# Nanobody substitutions against the competence protein ComFB

The target was the competence protein ComFB from Clostridia.

Target sequence: MYAIYYFIVLNIIYAGDCKMEKTKKEYVLVNIAEELVRKKARELMADYDICKCEKCFLDVCAIVLNQSDAMYYTTEKGKLLQLLEATDYQFKTDLVVMILQAMKSVKENPKH

Starting nanobody, numbered sequentially rather than by an antibody scheme: EVQLVESGGGLVQAGGSLRLSCVASGIDVENNALAWYRQPPGNERDWVATIAKKDLFYADSVKGRFTVSRDNAKNTLYLQMNSLEPEDTATYYCWDDIDNIWGQGTLVTVSS

A model of the two together, with the target as the first chain:
């Protein structure tokens, strides 16, 4: 499984626990849906009859992300739980449907 | 293990019709995103059509002539091809967008 690499640092707290200084632990606030959508949209758009410019790509991603459930995590355990949900075929199919619907919308009304 | 097996290809005269089948095992066609691609002789594979849940998507070159459908009881995806043209000559492949699995392909030859 490929890790999704993007970091949103909203409230990194290293306060109050001396042993934390030896094993620095960074807390993040990450929406894993962003990486999932970006990756799948790139794959689908590469093969389909749609403009592949950065603006059209970002418009597809934005439409999908605004309709999808947020998948935030702050811990490694939370990340694993979100990734396990993302392995579900119903989730994967729903993601593909949303991306294809967004691609149709962008193709019909591009804003580039 | 996911397997996709295409059939129904053959030689047909221009203006004719042909129906391709893709029998799936290891997945349910109802709850998946499945596509038809084609590879003309000496060329790259081109996307033809996709069915994801209740949504249907077609390449511009086949709209109005090709129809995708499925039979969930037989776990089979169909491609109905009408008004065939010599340019439709290709090996047709079934593709699983979720598992990234190809079938072995079925050859369609359209003679003028």
């Amino acid at each position: 499984m490929y890790a999704i690499y993007y970091f949103i640092v909203l409230n990194i707290i290293y306060a109050g626990d001396c042993k934390m200084e030896k094993t620095k632990k960074e807390y993040v606030l990450v929406n894993i849906a962003e990486e999932l959508v970006r990756k799948k949209a790139r794959e689908l758009m590469a093969d389909y009859d749609i403009c592949k410019c950065e603006k059209c790509f970002l418009d597809v991603c934005a439409i999908v992300l605004n309709q999808s459930d947020a998948m935030y995590y702050t811990t490694e355990k939370g990340k694993l739980l979100q990734l396990l949900e993302a392995t579900d075929y119903q989730f994967k199919t729903d993601l593909v449907v949303m991306i294809l619907q967004a691609m149709k919308s962008v193709k019909e009304n591009p804003k580039h | 293990e996911v397997q996709l097996v295409e059939s129904g290809g053959g030689l047909v005269q221009a203006g004719g019709s042909l129906r391709l089948s893709c029998v799936a095992s290891g997945i349910d066609v109802e709850n998946n995103a499945l596509a038809w691609y084609r590879q003309p002789p000496g060329n790259e594979r081109d996307w033809v059509a996709t069915i994801a849940k209740k949504d249907l998507f077609y390449a511009d070159s086949v709209k109005g002539r090709f129809t995708v459908s499925r039979d969930n009881a037989k776990n089979t995806l169909y491609l109905q091809m009408n008004s065939l043209e010599p340019e439709d000559t290709a090996t047709y492949y079934c593709w699983d967008d979720i598992d990234n699995i190809w079938g072995q392909g079925t050859l369609v030859t359209v003679s003028s």

All structures and binding effects described here were predicted by computer, not measured in a laboratory.

## Trial 1: D97→E

The binder's D97→E, in CDR3, was predicted to be deleterious relative to the starting design. The aspartate had made a backbone hydrogen bond with the target's K40, whereas the glutamate variant could not be placed reliably on the target. Glutamate keeps the charge and adds a methylene group, so the extra length may have been hard to accommodate. The starting design was retained.

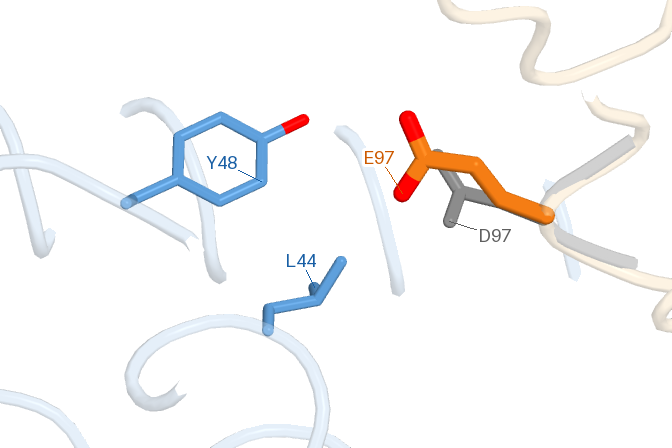
D97→E, overlaid on the earlier design's pose near the target's L44 and Y48, with the old side chain gray, the new one orange and target residues blue, as in all close-ups. The close-ups each come from a single predicted structure, whose polar contacts are dashed; the text goes by what most predictions agree on, which may be fewer bonds.

## Trial 2: A52→I

In CDR2, A52→I was predicted to be deleterious. The binder's alanine had only grazed the target's V97 and L100, and with isoleucine there was no dependable model of the complex. A larger hydrophobic group might seem a good match for those residues, but the alanine probably already occupied what little room there was. The substitution was dropped.

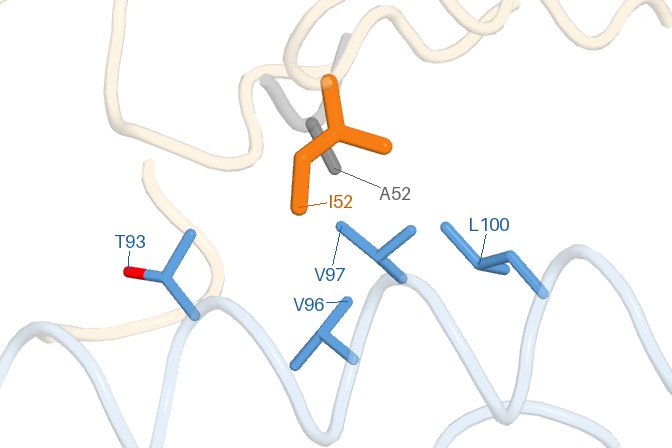
A52→I with the target's T93, V96, V97 and L100.

## Trial 3: D99→V

The CDR3 substitution D99→V was predicted to be beneficial. The binder's aspartate had both hydrogen-bonded to the target's Y89 and rested against it. Valine gave up the hydrogen bond and kept the close contact. Partly burying a carboxylate means stripping away water, and a nonpolar side chain probably met the tyrosine at a lower cost. This variant became the best design so far.

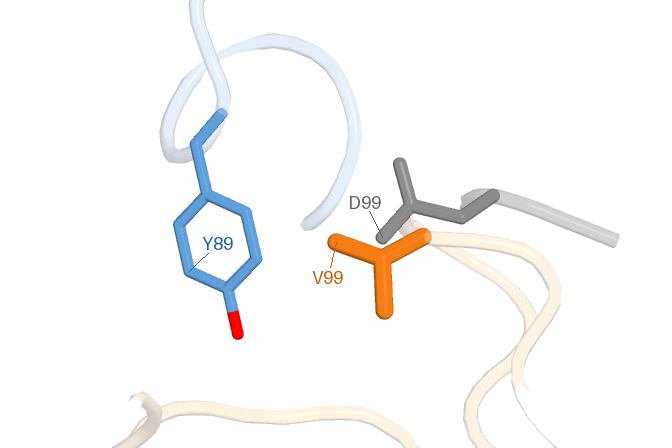
D99→V beside the target's Y89.

## Trial 4: N32→D

Against that new reference, N32→D in CDR1 was predicted to be strongly deleterious. The binder's asparagine had formed a hydrogen bond with the target's Y89, and the aspartate variant had no well-defined binding mode. The two side chains are almost the same shape, but aspartate carries a charge and cannot donate a hydrogen bond, which suggested that the neutral amide mattered. N32 was kept.

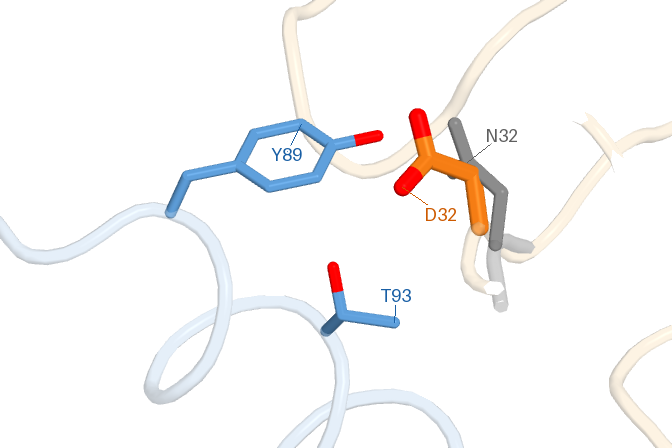
N32→D, overlaid on the earlier design's pose, with the target's Y89 and T93.

## Trial 5: A59→G

A59→G, at the end of CDR2, was predicted to have a strongly deleterious effect. The binder's alanine had made only marginal contact with the target's D49, yet the glycine variant could not be positioned with any certainty. So faint a contact did not explain the result. Glycine may have loosened the backbone next to the binder's D60, which engaged the target's D49 and K107. Alanine stayed.

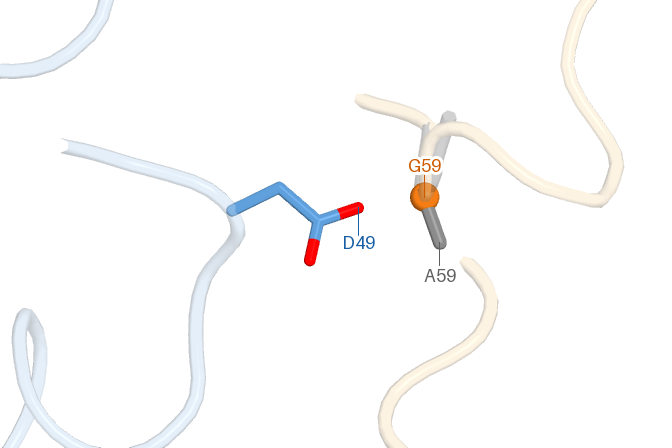
A59→G, overlaid on the earlier design's pose, near the target's D49.

## Trial 6: A52→L

Placing leucine in CDR2, A52→L, was predicted to be strongly deleterious. The binder's alanine had sat just within reach of the target's V97 and L100, and leucine, like isoleucine, left the complex without a reliable arrangement. The two replacements branch at different carbons, so their shared bulk was the likelier problem. The best design so far was unchanged.

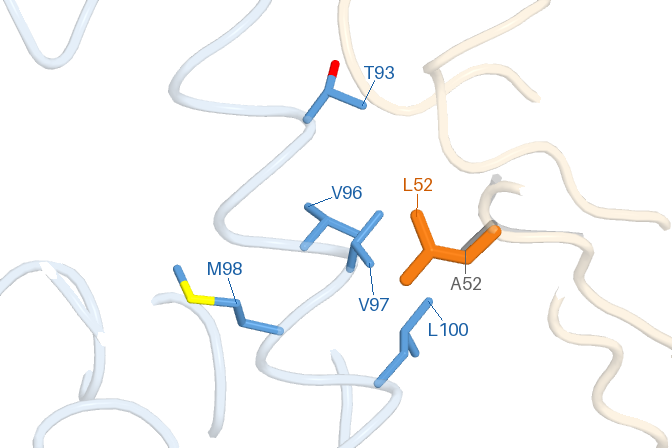
A52→L, overlaid on the earlier design's pose, with the target's T93, V96, V97, M98 and L100.

## Trial 7: T50→Y

The prediction for T50→Y in CDR2 was deleterious. The binder's threonine had lain against the target's Y48 and hydrogen-bonded to it. Tyrosine instead reached the target's L44, V96 and L100, a hydrophobic patch on its helices. That new packing apparently did not repay the loss of the Y48 interaction, which a short hydroxyl-bearing side chain seemed better placed to make. T50 was retained.

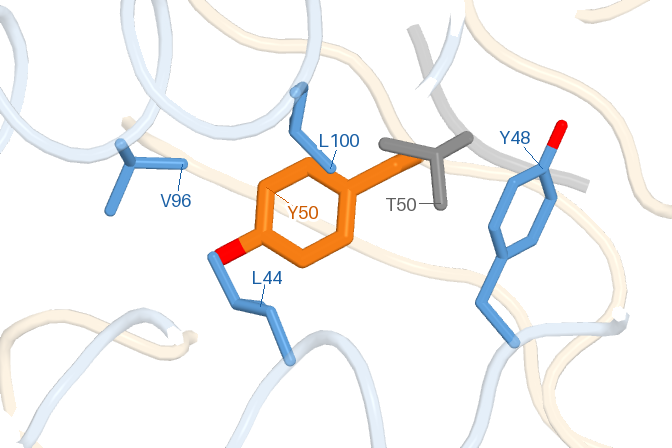
T50→Y among the target's L44, Y48, V96 and L100.

## Trial 8: D97→N

D97→N in CDR3 was predicted to be deleterious. In the best design so far, the binder's aspartate formed a salt bridge with the target's K40, and asparagine reduced this to a hydrogen bond. Elsewhere, the binder's T50 lost its packing against the target's Y48. Since glutamate had kept the charge and asparagine the size, this position appeared to need both a short side chain and a negative charge. Aspartate remained.

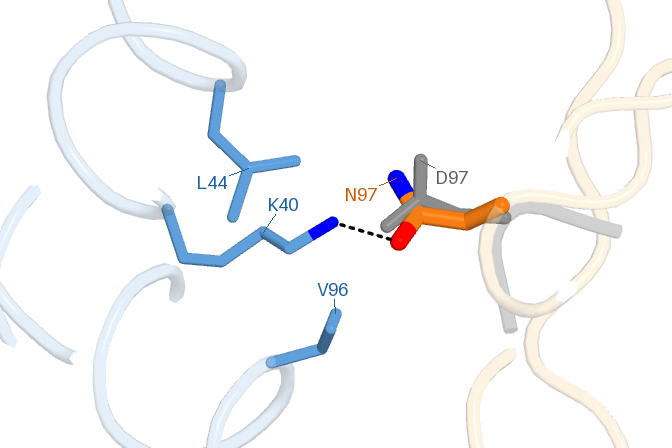
D97→N with the target's K40, L44 and V96.

## Trial 9: F57→H

For F57→H in CDR2, the predicted effect was strongly deleterious. The binder's phenylalanine had leaned on the target's L100 and K104, while the histidine variant yielded no trustworthy complex. A smaller, more polar ring is probably a poor partner for a leucine and the hydrocarbon stem of a lysine. The substitution was not carried forward.

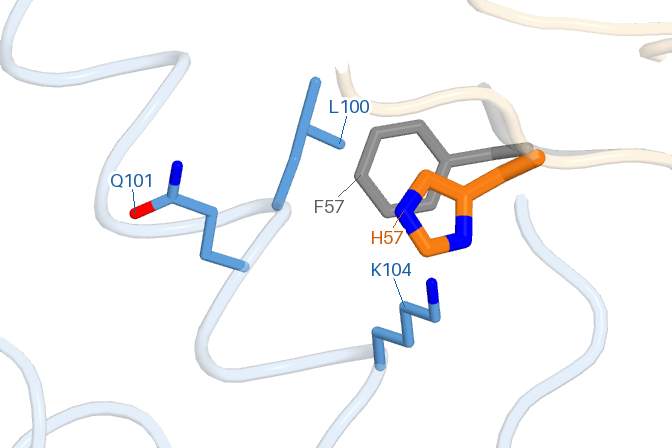
F57→H, overlaid on the earlier design's pose, with the target's L100, Q101 and K104.

## Trial 10: N32→K

The CDR1 substitution N32→K was predicted to be strongly deleterious. In place of the hydrogen bond from the binder's asparagine to the target's Y89, lysine gave a complex too uncertain to interpret. Both a negative and a positive replacement had now fared badly, suggesting that a compact, uncharged polar group suited this spot. N32 was again kept.

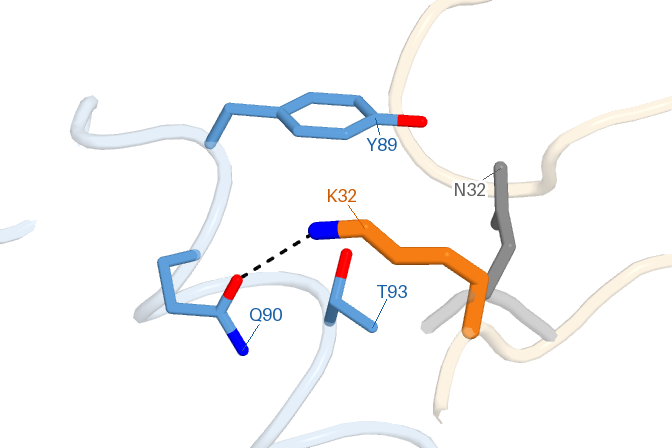
N32→K near the target's Y89, Q90 and T93.

## Trial 11: K53→R

K53→R in CDR2 was predicted to be beneficial. The binder's lysine had formed a salt bridge with the target's D94 and touched V97. Arginine preserved the bridge and lay against the target's T93 instead, although the binder's T50 lost its packing with the target's Y48. The broad guanidinium group may have paired better with the carboxylate while covering more of the helix. R53 joined V99 in the best design so far.

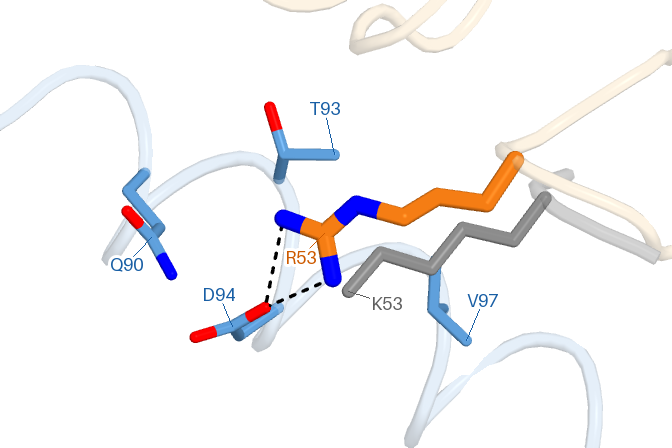
K53→R with the target's Q90, T93, D94 and V97.

## Trial 12: D55→N

Also in CDR2, D55→N was predicted to be strongly deleterious. The binder's aspartate had hydrogen-bonded to and nestled against the target's Q101, whereas asparagine contacted the target's V97. The binder's N32 also lost its hydrogen bond to the target's Y89, and F57 its contact with the target's K104. The carboxylate was probably the better acceptor for the glutamine amide and may have helped hold the wider interface in register. D55 stayed.

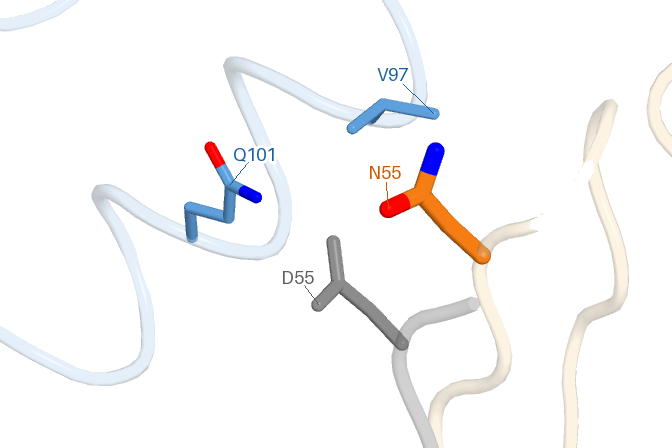
D55→N with the target's V97 and Q101.

## Trial 13: N100→E

The prediction for N100→E in CDR3 was beneficial. The binder's asparagine had made no consistent contact with the target. Glutamate formed a salt bridge with the target's K40, despite approaching the similarly charged E43, and the bridge from the binder's D97 to that lysine disappeared.

Other contacts shifted too. The binder's N31 gained a hydrogen bond to the target's Q90, and I98 met the target's V96, while the binder's N32 and A33 lost their packing against Y89 and V96, respectively. The gain may therefore have come from a better overall seating as well as from the new ion pair. E100 was added to the best design so far.

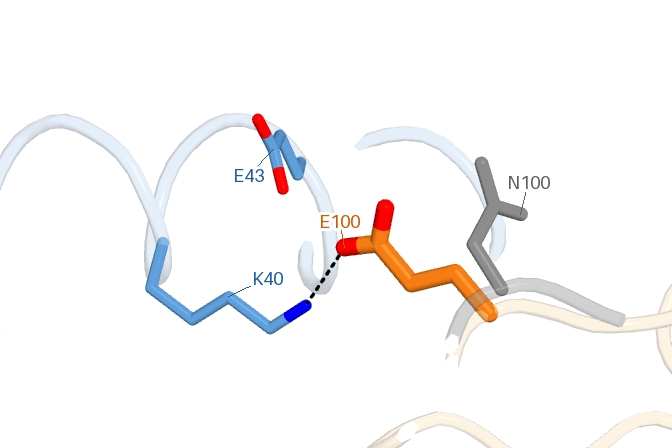
N100→E with the target's K40 and E43.

## Trial 14: N31→K

In CDR1, N31→K was predicted to be deleterious. The binder's asparagine had hydrogen-bonded to the target's Q90, and the lysine variant made backbone hydrogen bonds with Q90 and T93. The binder's A33 also regained the target's V96, R53 bonded to the target's Q90, and D97 recovered its bridge to the target's K40. These additions did not account for the decline, though a long, charged side chain may have been costly on this neutral polar surface. N31 was retained.

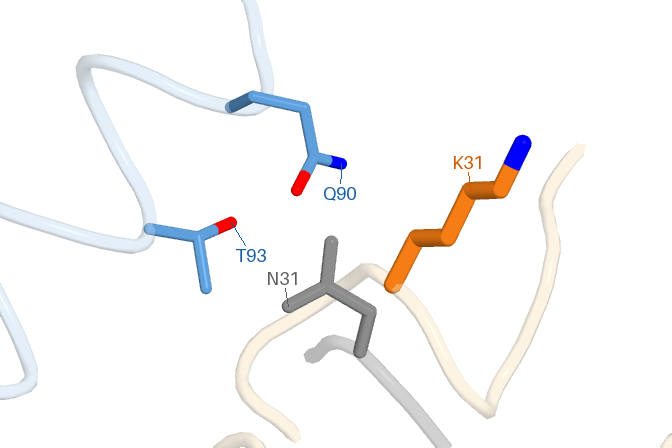
N31→K beside the target's Q90 and T93.

## Trial 15: A33→L

A33→L in CDR1 was predicted to be deleterious as well. Leucine pressed against the target's V96, which the binder's alanine had scarcely reached. The binder's N32 regained contact with the target's Y89, and D97 its bridge to the target's K40. However, N31 lost its bond to the target's Q90, and E100 left the target's K40 and E43. The added bulk seemed to undo much of the arrangement that had come with E100. Alanine was kept.

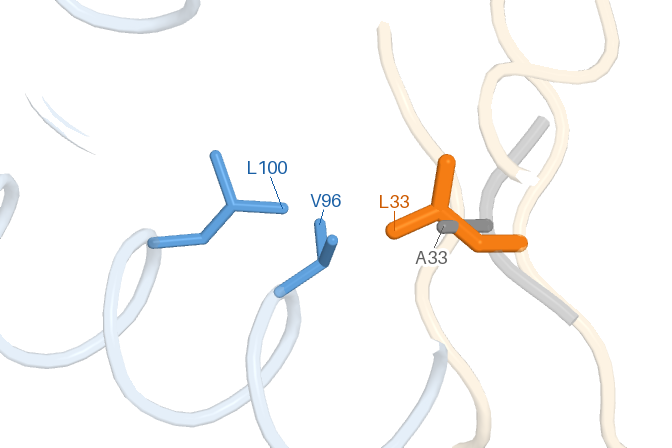
A33→L with the target's V96 and L100.

## Trial 16: V99→M

The CDR3 substitution V99→M was predicted to be neutral. The binder's methionine lay against the target's Y89, as valine had. Together with the earlier replacement of aspartate, this suggested that nonpolar character mattered more here than exact shape. With no clear difference between them, valine stayed.

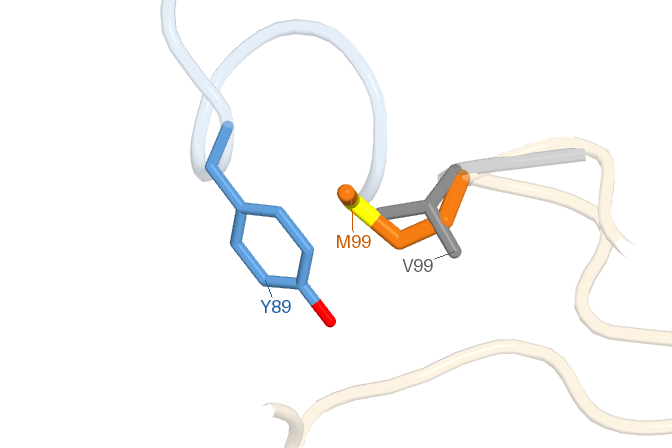
V99→M beside the target's Y89.

## Trial 17: T50→V

T50→V in CDR2 was predicted to be strongly deleterious. The binder's threonine had hydrogen-bonded to the target's Y48, and the valine variant could not be modelled in a dependable position. Valine nearly matches threonine in shape but has a methyl in place of the hydroxyl. Both replacements at this site thus pointed to the value of a hydroxyl held close to the backbone. T50 remained.

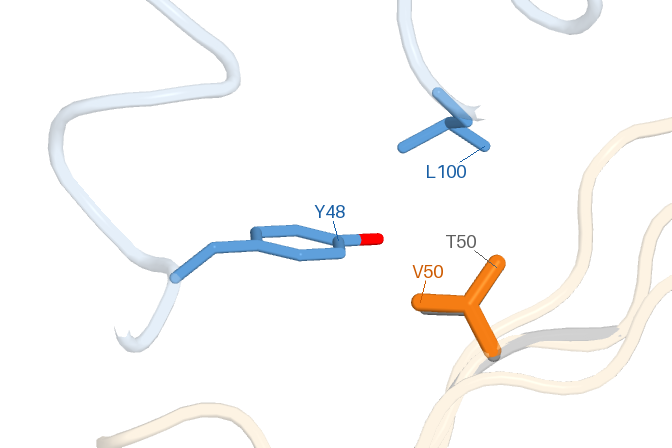
T50→V, overlaid on the earlier design's pose, with the target's Y48 and L100.

## The resulting design

The best design overall came from trial 13 and carried K53→R, D99→V and N100→E. It was predicted to be a large improvement on the starting nanobody, with a well-defined modelled interface.

Final sequence: EVQLVESGGGLVQAGGSLRLSCVASGIDVENNALAWYRQPPGNERDWVATIARKDLFYADSVKGRFTVSRDNAKNTLYLQMNSLEPEDTATYYCWDDIVEIWGQGTLVTVSS

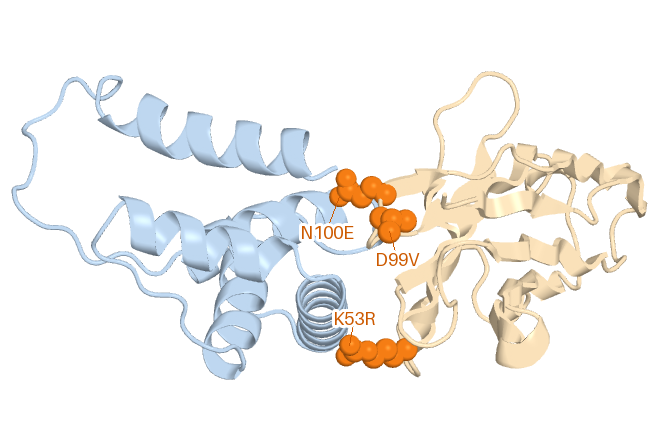
The whole final complex, with the target pale blue, the binder pale orange and the side chains that differ from the start shown as orange spheres.

## What the predictions favored against ComFB

Along the target's helical surface from Y89 to K104, the predictions favored nonpolar packing supported by specific polar partners. The binder needed a nonpolar side chain at position 99, valine or methionine, against the target's Y89, and phenylalanine at 57 against L100 and K104. The binder's I98, never varied, covered the target's Y89, K92, T93 and V96. The preferred polar partners were R53 for the target's D94, D55 for Q101, and neutral asparagines at 31 and 32 near Q90 and Y89.

Around the target's K40, the predictions favored acidic CDR3 residues: glutamate at 100 and aspartate at 97, though the latter was tested only before E100 arrived. The target's Y48 was best served by the hydroxyl of the binder's T50. The framework also contributed, untested, with Y37 and W47 meeting the target's D47, W47 meeting Y48, and D60 meeting D49 and K107. The binder's D60 and K63 sat near like charges on the target, D49 and K107 respectively.

The predictions argued against enlarging the binder's A33, A52 or T50, placing glycine at 59 or histidine at 57, charging 31 or 32, and removing the hydroxyl at 50 or the carboxylate at 55 or 97. Neither extra contacts nor a close chemical resemblance was a reliable guide to predicted benefit.